Mutating a minibinder against elongation factor P

The starting design was a 94-residue minibinder directed at elongation factor P from Alphaproteobacteria. Every structure and outcome here was computed, and nothing was measured in a laboratory.

Target sequence: MTHKTALLAACGLALFGAQAAHADDARDRIGTLPQGRYECGLPGDATGRAWVVDPAYNFTISSASRYISAEGKGTYLMTGRDVIFTRGPMKNMRMRRHASGLLQQVNAEGELGRLRCHRVGD

Starting design: MNRLERIEEFKLSLDDYRDLLRRFRAYIRSTRSTYSYEIYVDYDDDDDSYIIAQFYSYYDPETGDYFYFQAVYDSDDDDDEVEVDLYRLRSRSQ

Co-folded model of the target and the binder:
Amino acid sequence: MTHKTALLAACGLALFGAQAAHADDARDRIGTLPQGRYECGLPGDATGRAWVVDPAYNFTISSASRYISAEGKGTYLMTGRDVIFTRGPMKNMRMRRHASGLLQQVNAEGELGRLRCHRVGD
Amino acid sequence: MNRLERIEEFKLSLDDYRDLLRRFRAYIRSTRSTYSYEIYVDYDDDDDSYIIAQFYSYYDPETGDYFYFQAVYDSDDDDDEVEVDLYRLRSRSQ
């Protein structure tokens, strides 16, 4: 079942009411991830000291809207530091961007997870 | 923390998407709000395929929320459908 009316309802719910005054624009701009290959991994095994790459999560940012992984291609949306993969094998994964080439998985509750991804050279 | 909340996801025919956009723009005018818009095209010469991704962000003065939606058309889809995802940006004071 599509929810076309939910989008219009969100717009329509604002047909009447007092306009809130805002001191600044809280909206983050749509941005793009730096192009390149990203390797993802977890803290090590039983030792807890080694970083272990998990190739199943590796991906390449190929353009302003597209990513490619071993399982297929898809799209993403980045606003400020928040990244959501919107289509493809990584759909619904969320990341927080800490630095130009460093991402960390975010769970459904908004908490930082253990998986980290970093852009590798080239 | 990730501030985006997924509100809806759905597929539309191209005609329905154009209708959605007309209603959206009318709504923005009626509330005297604004929106920003970006479009990206990713073309693959090897198989003549392409993806068009449209991004909108807007403020809804009636609810005090910012929203984003992304609409993606994929030339490899047989039905000329647009996948639309709507997100709400959580308020900083919430």

Below, target residues are labelled as such, and all others belong to the binder. The binder's strands lay against the target's strands, with F55, Y68 and Y87 covering a nonpolar patch formed by target I30, L77, T79 and I84. Strand 1 made backbone hydrogen bonds to target D82, R94 and R96, while E9 and E83 formed salt bridges with target K91 and R87. Helix 1 met the target's N-terminal segment. Each step was compared with the baseline, the best design up to that point.

Step 1. The binder bearing Y27L was predicted to underperform the baseline. In helix 1, Y27 had rested against target A14 and L15, and with leucine the complex could not be placed reliably. The shorter side chain may have failed to cover this nonpolar stretch. Y27 stayed.

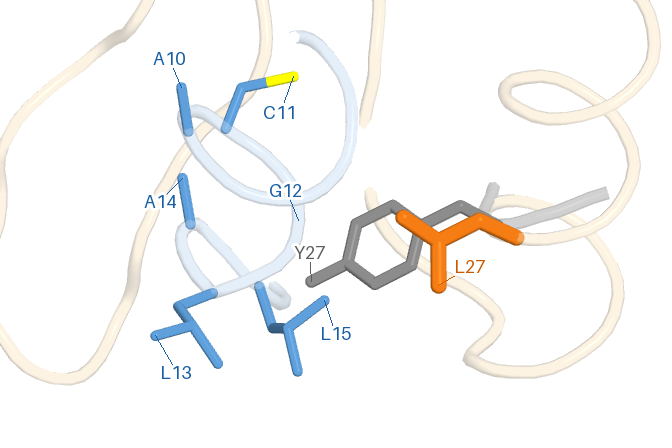
Y27L near target A14 and L15, with the old side chain in gray, the new one in orange and target residues in blue. In every panel, a dashed line is a polar contact in that particular model; the text goes by what most predictions agree on, which may be fewer bonds.

Step 2. Bearing the Y87F substitution, the binder was predicted to bind more strongly. This strand 5 ring kept its contacts with target L77 and I84 and added target T86. The tyrosine hydroxyl had shown no hydrogen bond to the target, so removing it plausibly spared the cost of burying a polar group. Y87F entered the baseline.

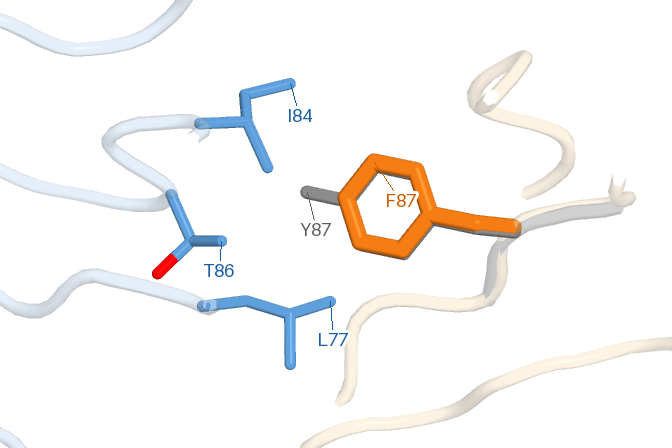
Y87F with target L77, I84 and T86.

Step 3. E38K was probably indistinguishable from the baseline in predicted binding. On strand 2, glutamate had leaned on target I30, whereas lysine hydrogen-bonded to that residue's backbone. The pose shifted and added contacts, including L4 with target T79, for no net benefit. The sign of the charge seemed to matter little here, and E38 stayed.

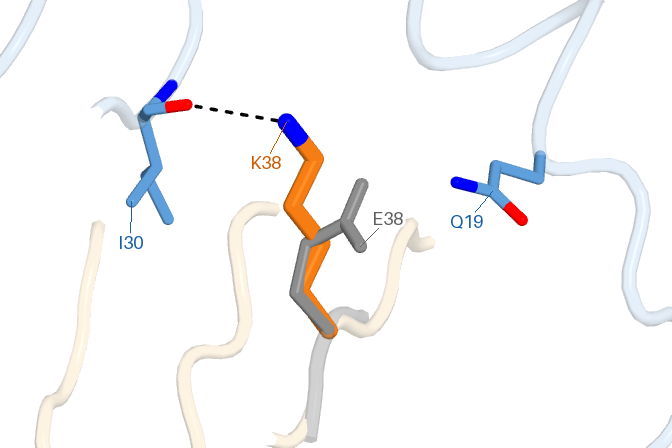
E38K with target Q19 and I30.

Step 4. I read D48Y, F55M, S57W and Y68E together as a large loss for predicted binding. On strand 3, D48 had no regular partner, F55 had covered target I30, S65 and L77, and S57 had hydrogen-bonded to target R27. On strand 4, Y68 had touched target I30 and T79 and bonded to the backbone of target D28. No dependable pose remained. Removing two rings and putting a charge beside the nonpolar patch was a plausible cause, but no mutation was isolated. All four were dropped.

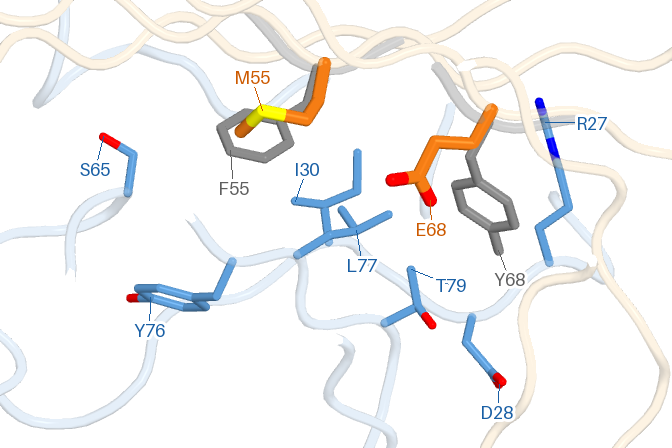
Y68E and F55M near target D28, I30, L77 and T79.

Step 5. In this model, Y66M appeared to leave the binder worse at binding. The strand 4 tyrosine had lain against target A26 and R27, while methionine found no lasting partner. The pose moved, N2 traded its hydrogen bond to target R94 for one to the backbone of target N107, and R92 came near the like-charged target R27. The lost contact and this repulsion may both have contributed. Y66 stayed.

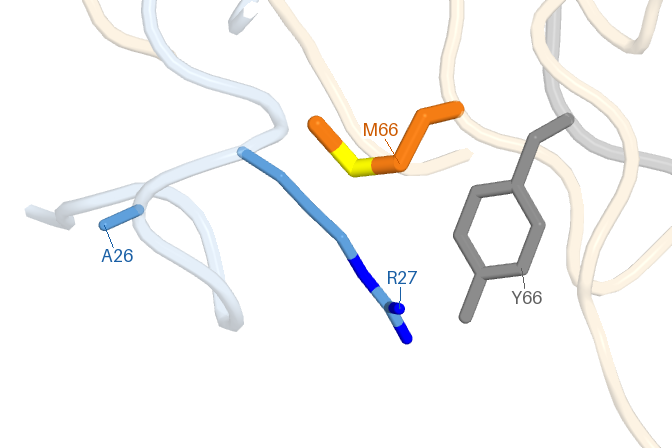
Y66M with target A26 and R27.

Step 6. With I51L, predicted affinity was neither gained nor lost. Both side chains touched target R66 from strand 3, suggesting that the branching of this nonpolar residue mattered little. I51 stayed.

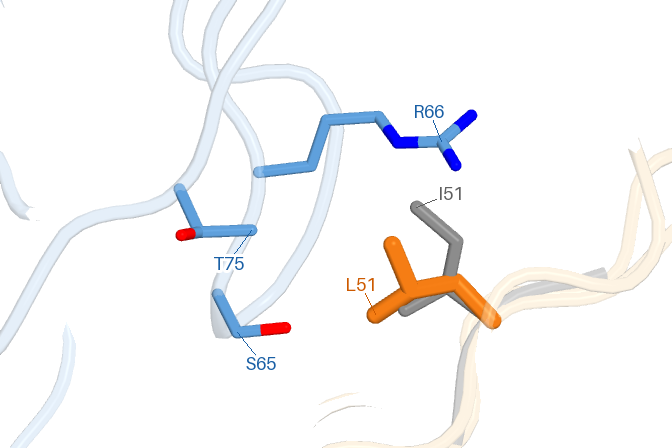
I51L with target S65, R66 and T75.

Step 7. The binder bearing L4Y fell short of the baseline in the prediction. L4, on strand 1, had made a backbone hydrogen bond to target R94, and the variant had no reliable pose. Tyrosine offers the same backbone, so its bulk may have disturbed the fit between the strands. L4 stayed.

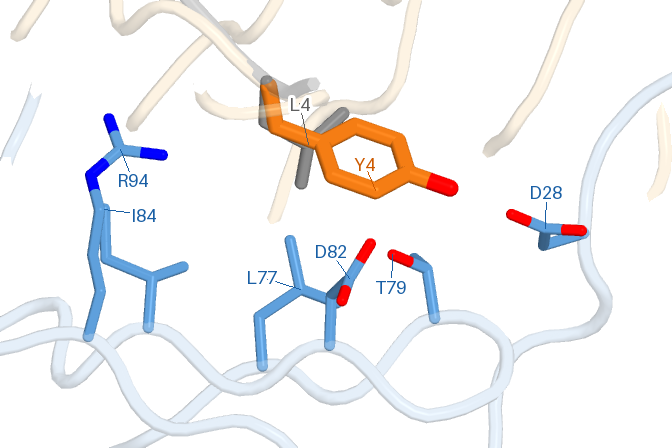
L4Y near target L77, I84 and R94.

Step 8. Bearing N2Q, S36H, D42K and Q70K, the binder was predicted to bind far less strongly. N2 had hydrogen-bonded to target R94, D42 on strand 2 to target S63 and S65, and Q70 on strand 4 to target T86 and the backbone of target Y76. S36 had no consistent contact. The variant could not be positioned with confidence. Two new lysines facing an arginine-rich surface may have been unfavorable, though the four effects could not be separated. None was kept.

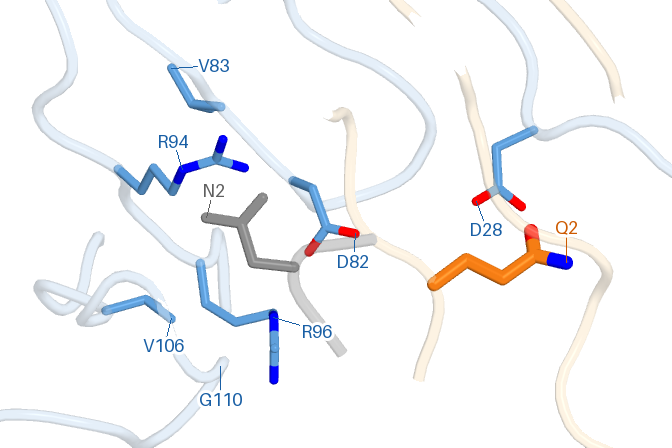
N2Q near target R94, R96 and V106.

Step 9. The combination of L4Y, R6E, I51V and Q70I was probably much looser than the baseline, by the prediction. The pose became uncertain, leaving no support for the hydrogen bonds from L4 to target R94, R6 to target N92 and Q70 to target Y76 and T86, or for the I51 contact with target R66. Isoleucine could not supply glutamine's side-chain hydrogen bonds, but only L4Y had been shown to hurt alone. The set was discarded.

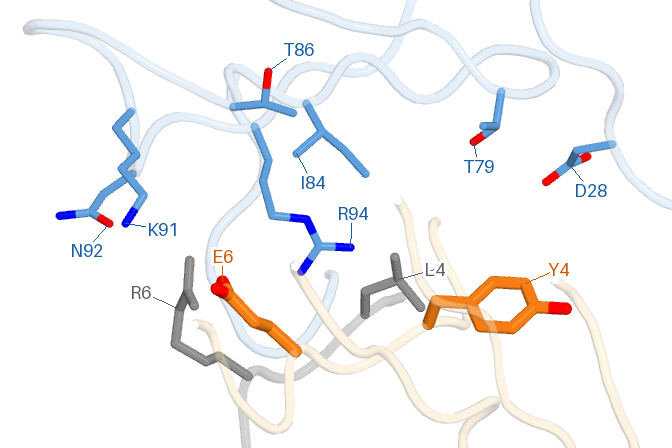
L4Y and R6E near target I84, K91, N92 and R94.

Step 10. I took N2R, R3Y, R25E and F55H together as a gain for predicted binding. In a shifted pose, position 2 left target R94 and V106 and took over the salt bridge to target D28 from position 3, where tyrosine now met target E109. E25 gave helix 1 a contact with target F16 that R25 had lacked. H55 kept target I30 and L77 but lost target S65. Adding contacts while preserving the salt bridge may have helped, although no single mutation could be credited. All four entered the baseline.

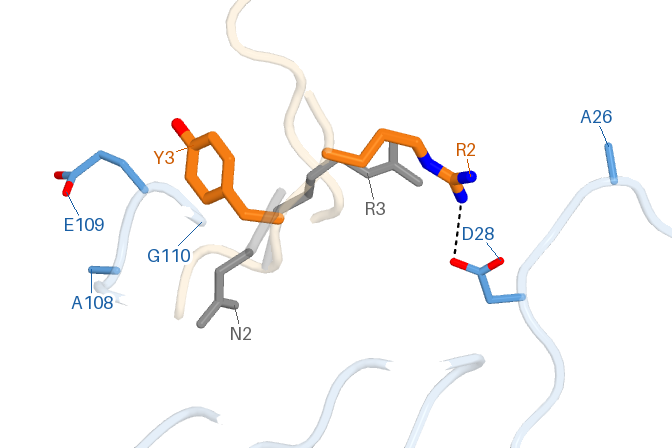
N2R and R3Y with target D28, E109 and G110.

Step 11. In this model, Y37V appeared to make the binder better at binding. The strand 2 tyrosine had touched target G17, while valine had no persistent contact in the shifted pose. The contacts did not explain the gain, though valine's preference for strands may have played a part. Y37V was carried forward.

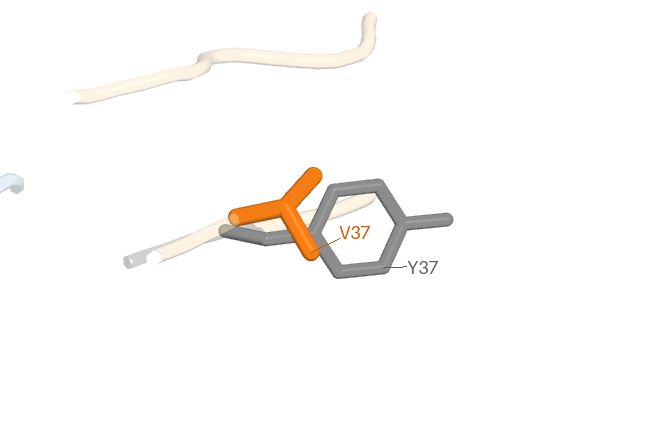
Y37V, with no target residue close enough to be drawn.

Step 12. As a result of L89D, much predicted affinity was lost. Neither residue at this strand 5 position held a steady contact, so the effect seemed indirect, perhaps because aspartate suits strands poorly. The pose moved, and R92 lost its salt bridge to target E111 and Y68 its packing against target D28. M1 and Y3 gained contacts with target L112 and G110. L89 stayed.

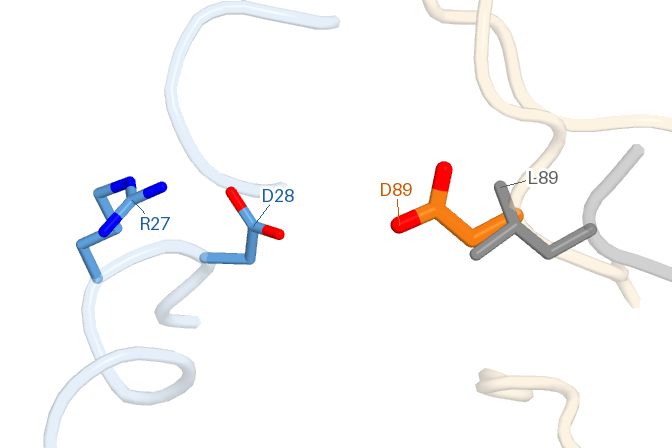
L89D near target R27 and D28.

Step 13. The binder bearing R6H, R23Q, F24L and L89I was predicted to underperform the baseline by a wide margin. R6 had hydrogen-bonded to target N92, whereas histidine only grazed target R94. In helix 1, R23 had touched target L8, and F24 target C11 and L13, but their replacements held neither site. Position 89 still had no partner. The R2 backbone bond to target R96 and the R92 salt bridge also disappeared. Shorter side chains plausibly gave up too much contact, though the blame could not be divided. None was kept.

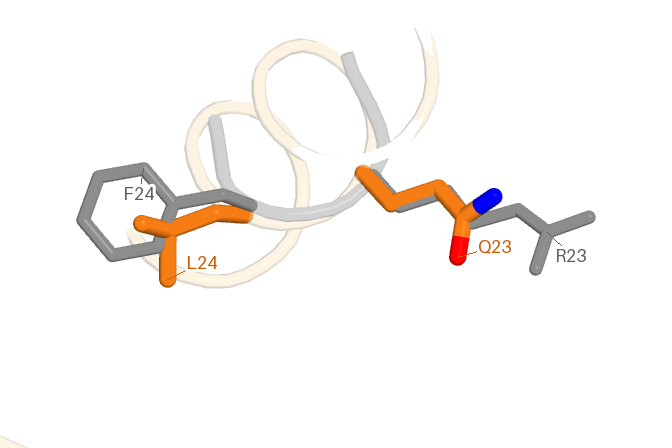
F24L and R23Q, with no target residue close enough to be drawn.

Step 14. Bearing E38G, the binder was expected to bind less strongly. Glycine lost the contact with target I30. In the altered pose, R2 gained a salt bridge to target D82 but approached the like-charged target R96, and Y68 lost its hydrogen bond to target D28. Since lysine had been tolerated, the position seemed to need a side chain that reached target I30 or steadied the strand. E38 stayed.

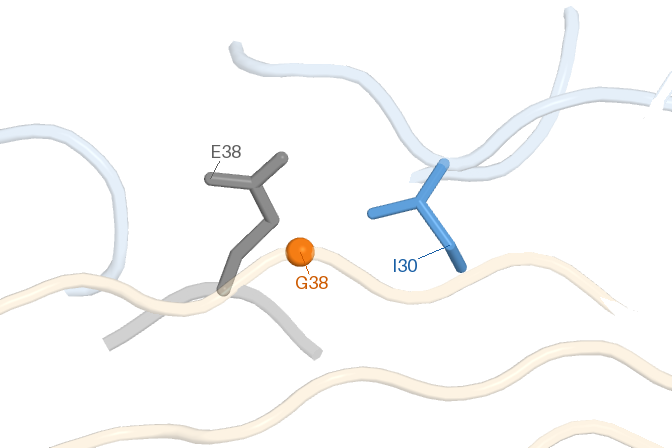
E38G with target I30.

Step 15. S57N was probably looser than the baseline in the model. Serine had sat against target I30, while asparagine only brushed target D28 and I30. The pose shifted, adding hydrogen bonds to target T75 and T86 but losing contacts with target S65, R66 and R96. The site may have favored a small residue, consistent with the failed set containing S57W. S57 stayed.

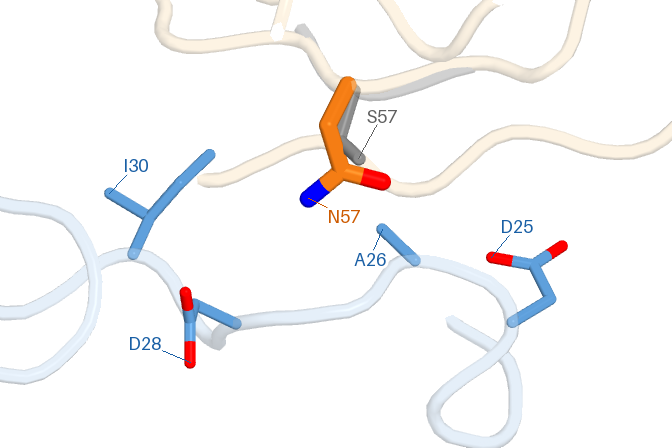
S57N with target D28 and I30.

Step 16. I counted A53M with Y66R as a gain for predicted binding. On strand 3, alanine had scarcely reached target S65, while methionine lay against target S65 and T75. Position 66 exchanged its contacts with target H22 and R27 for a salt bridge to target D28. The pose moved, bringing L4 onto target L77 and taking V72 off target T75. Filling a gap and pairing a charge were both plausible benefits, but neither was tested alone. Both were kept.

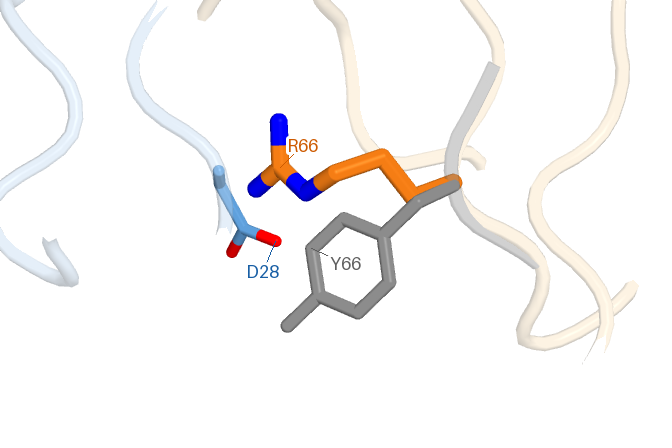
Y66R with target D28.

The design from step 16 was the best overall, carrying N2R, R3Y, R25E, Y37V, A53M, F55H, Y66R and Y87F. It was predicted to bind far better than the start, with a confidently modelled interface.

Final design: MRYLERIEEFKLSLDDYRDLLRRFEAYIRSTRSTYSVEIYVDYDDDDDSYIIMQHYSYYDPETGDRFYFQAVYDSDDDDDEVEVDLFRLRSRSQ

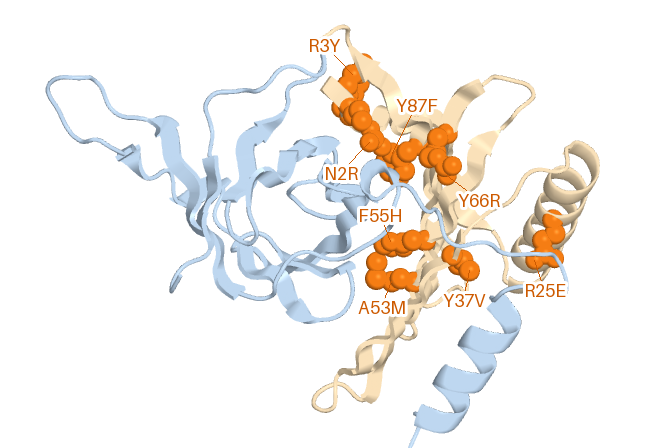
The whole final complex, with the target in pale blue, the binder in pale orange and side chains that differ from the start as orange spheres.

For this target, the predictions favored covering the patch at target I30, L77 and I84 with leucine at binder position 4, rings at 55 and 68, and phenylalanine over tyrosine at 87. Around it, the best model paired R2 and R66 with target D28, R92 with target E111, and the acidic E9, D42 and E83 with target K91, R66 and R87. R6 and Q70 supplied hydrogen bonds and M53 added packing, though these were only ever changed in groups. The predictions also favored tyrosine over leucine at 27, valine over tyrosine at 37 and a small serine at 57, while tolerating either charge at 38 and either isoleucine or leucine at 51. They argued against tyrosine at 4, glycine at 38, methionine at 66 and especially aspartate at 89, a position that mattered even without a steady target contact.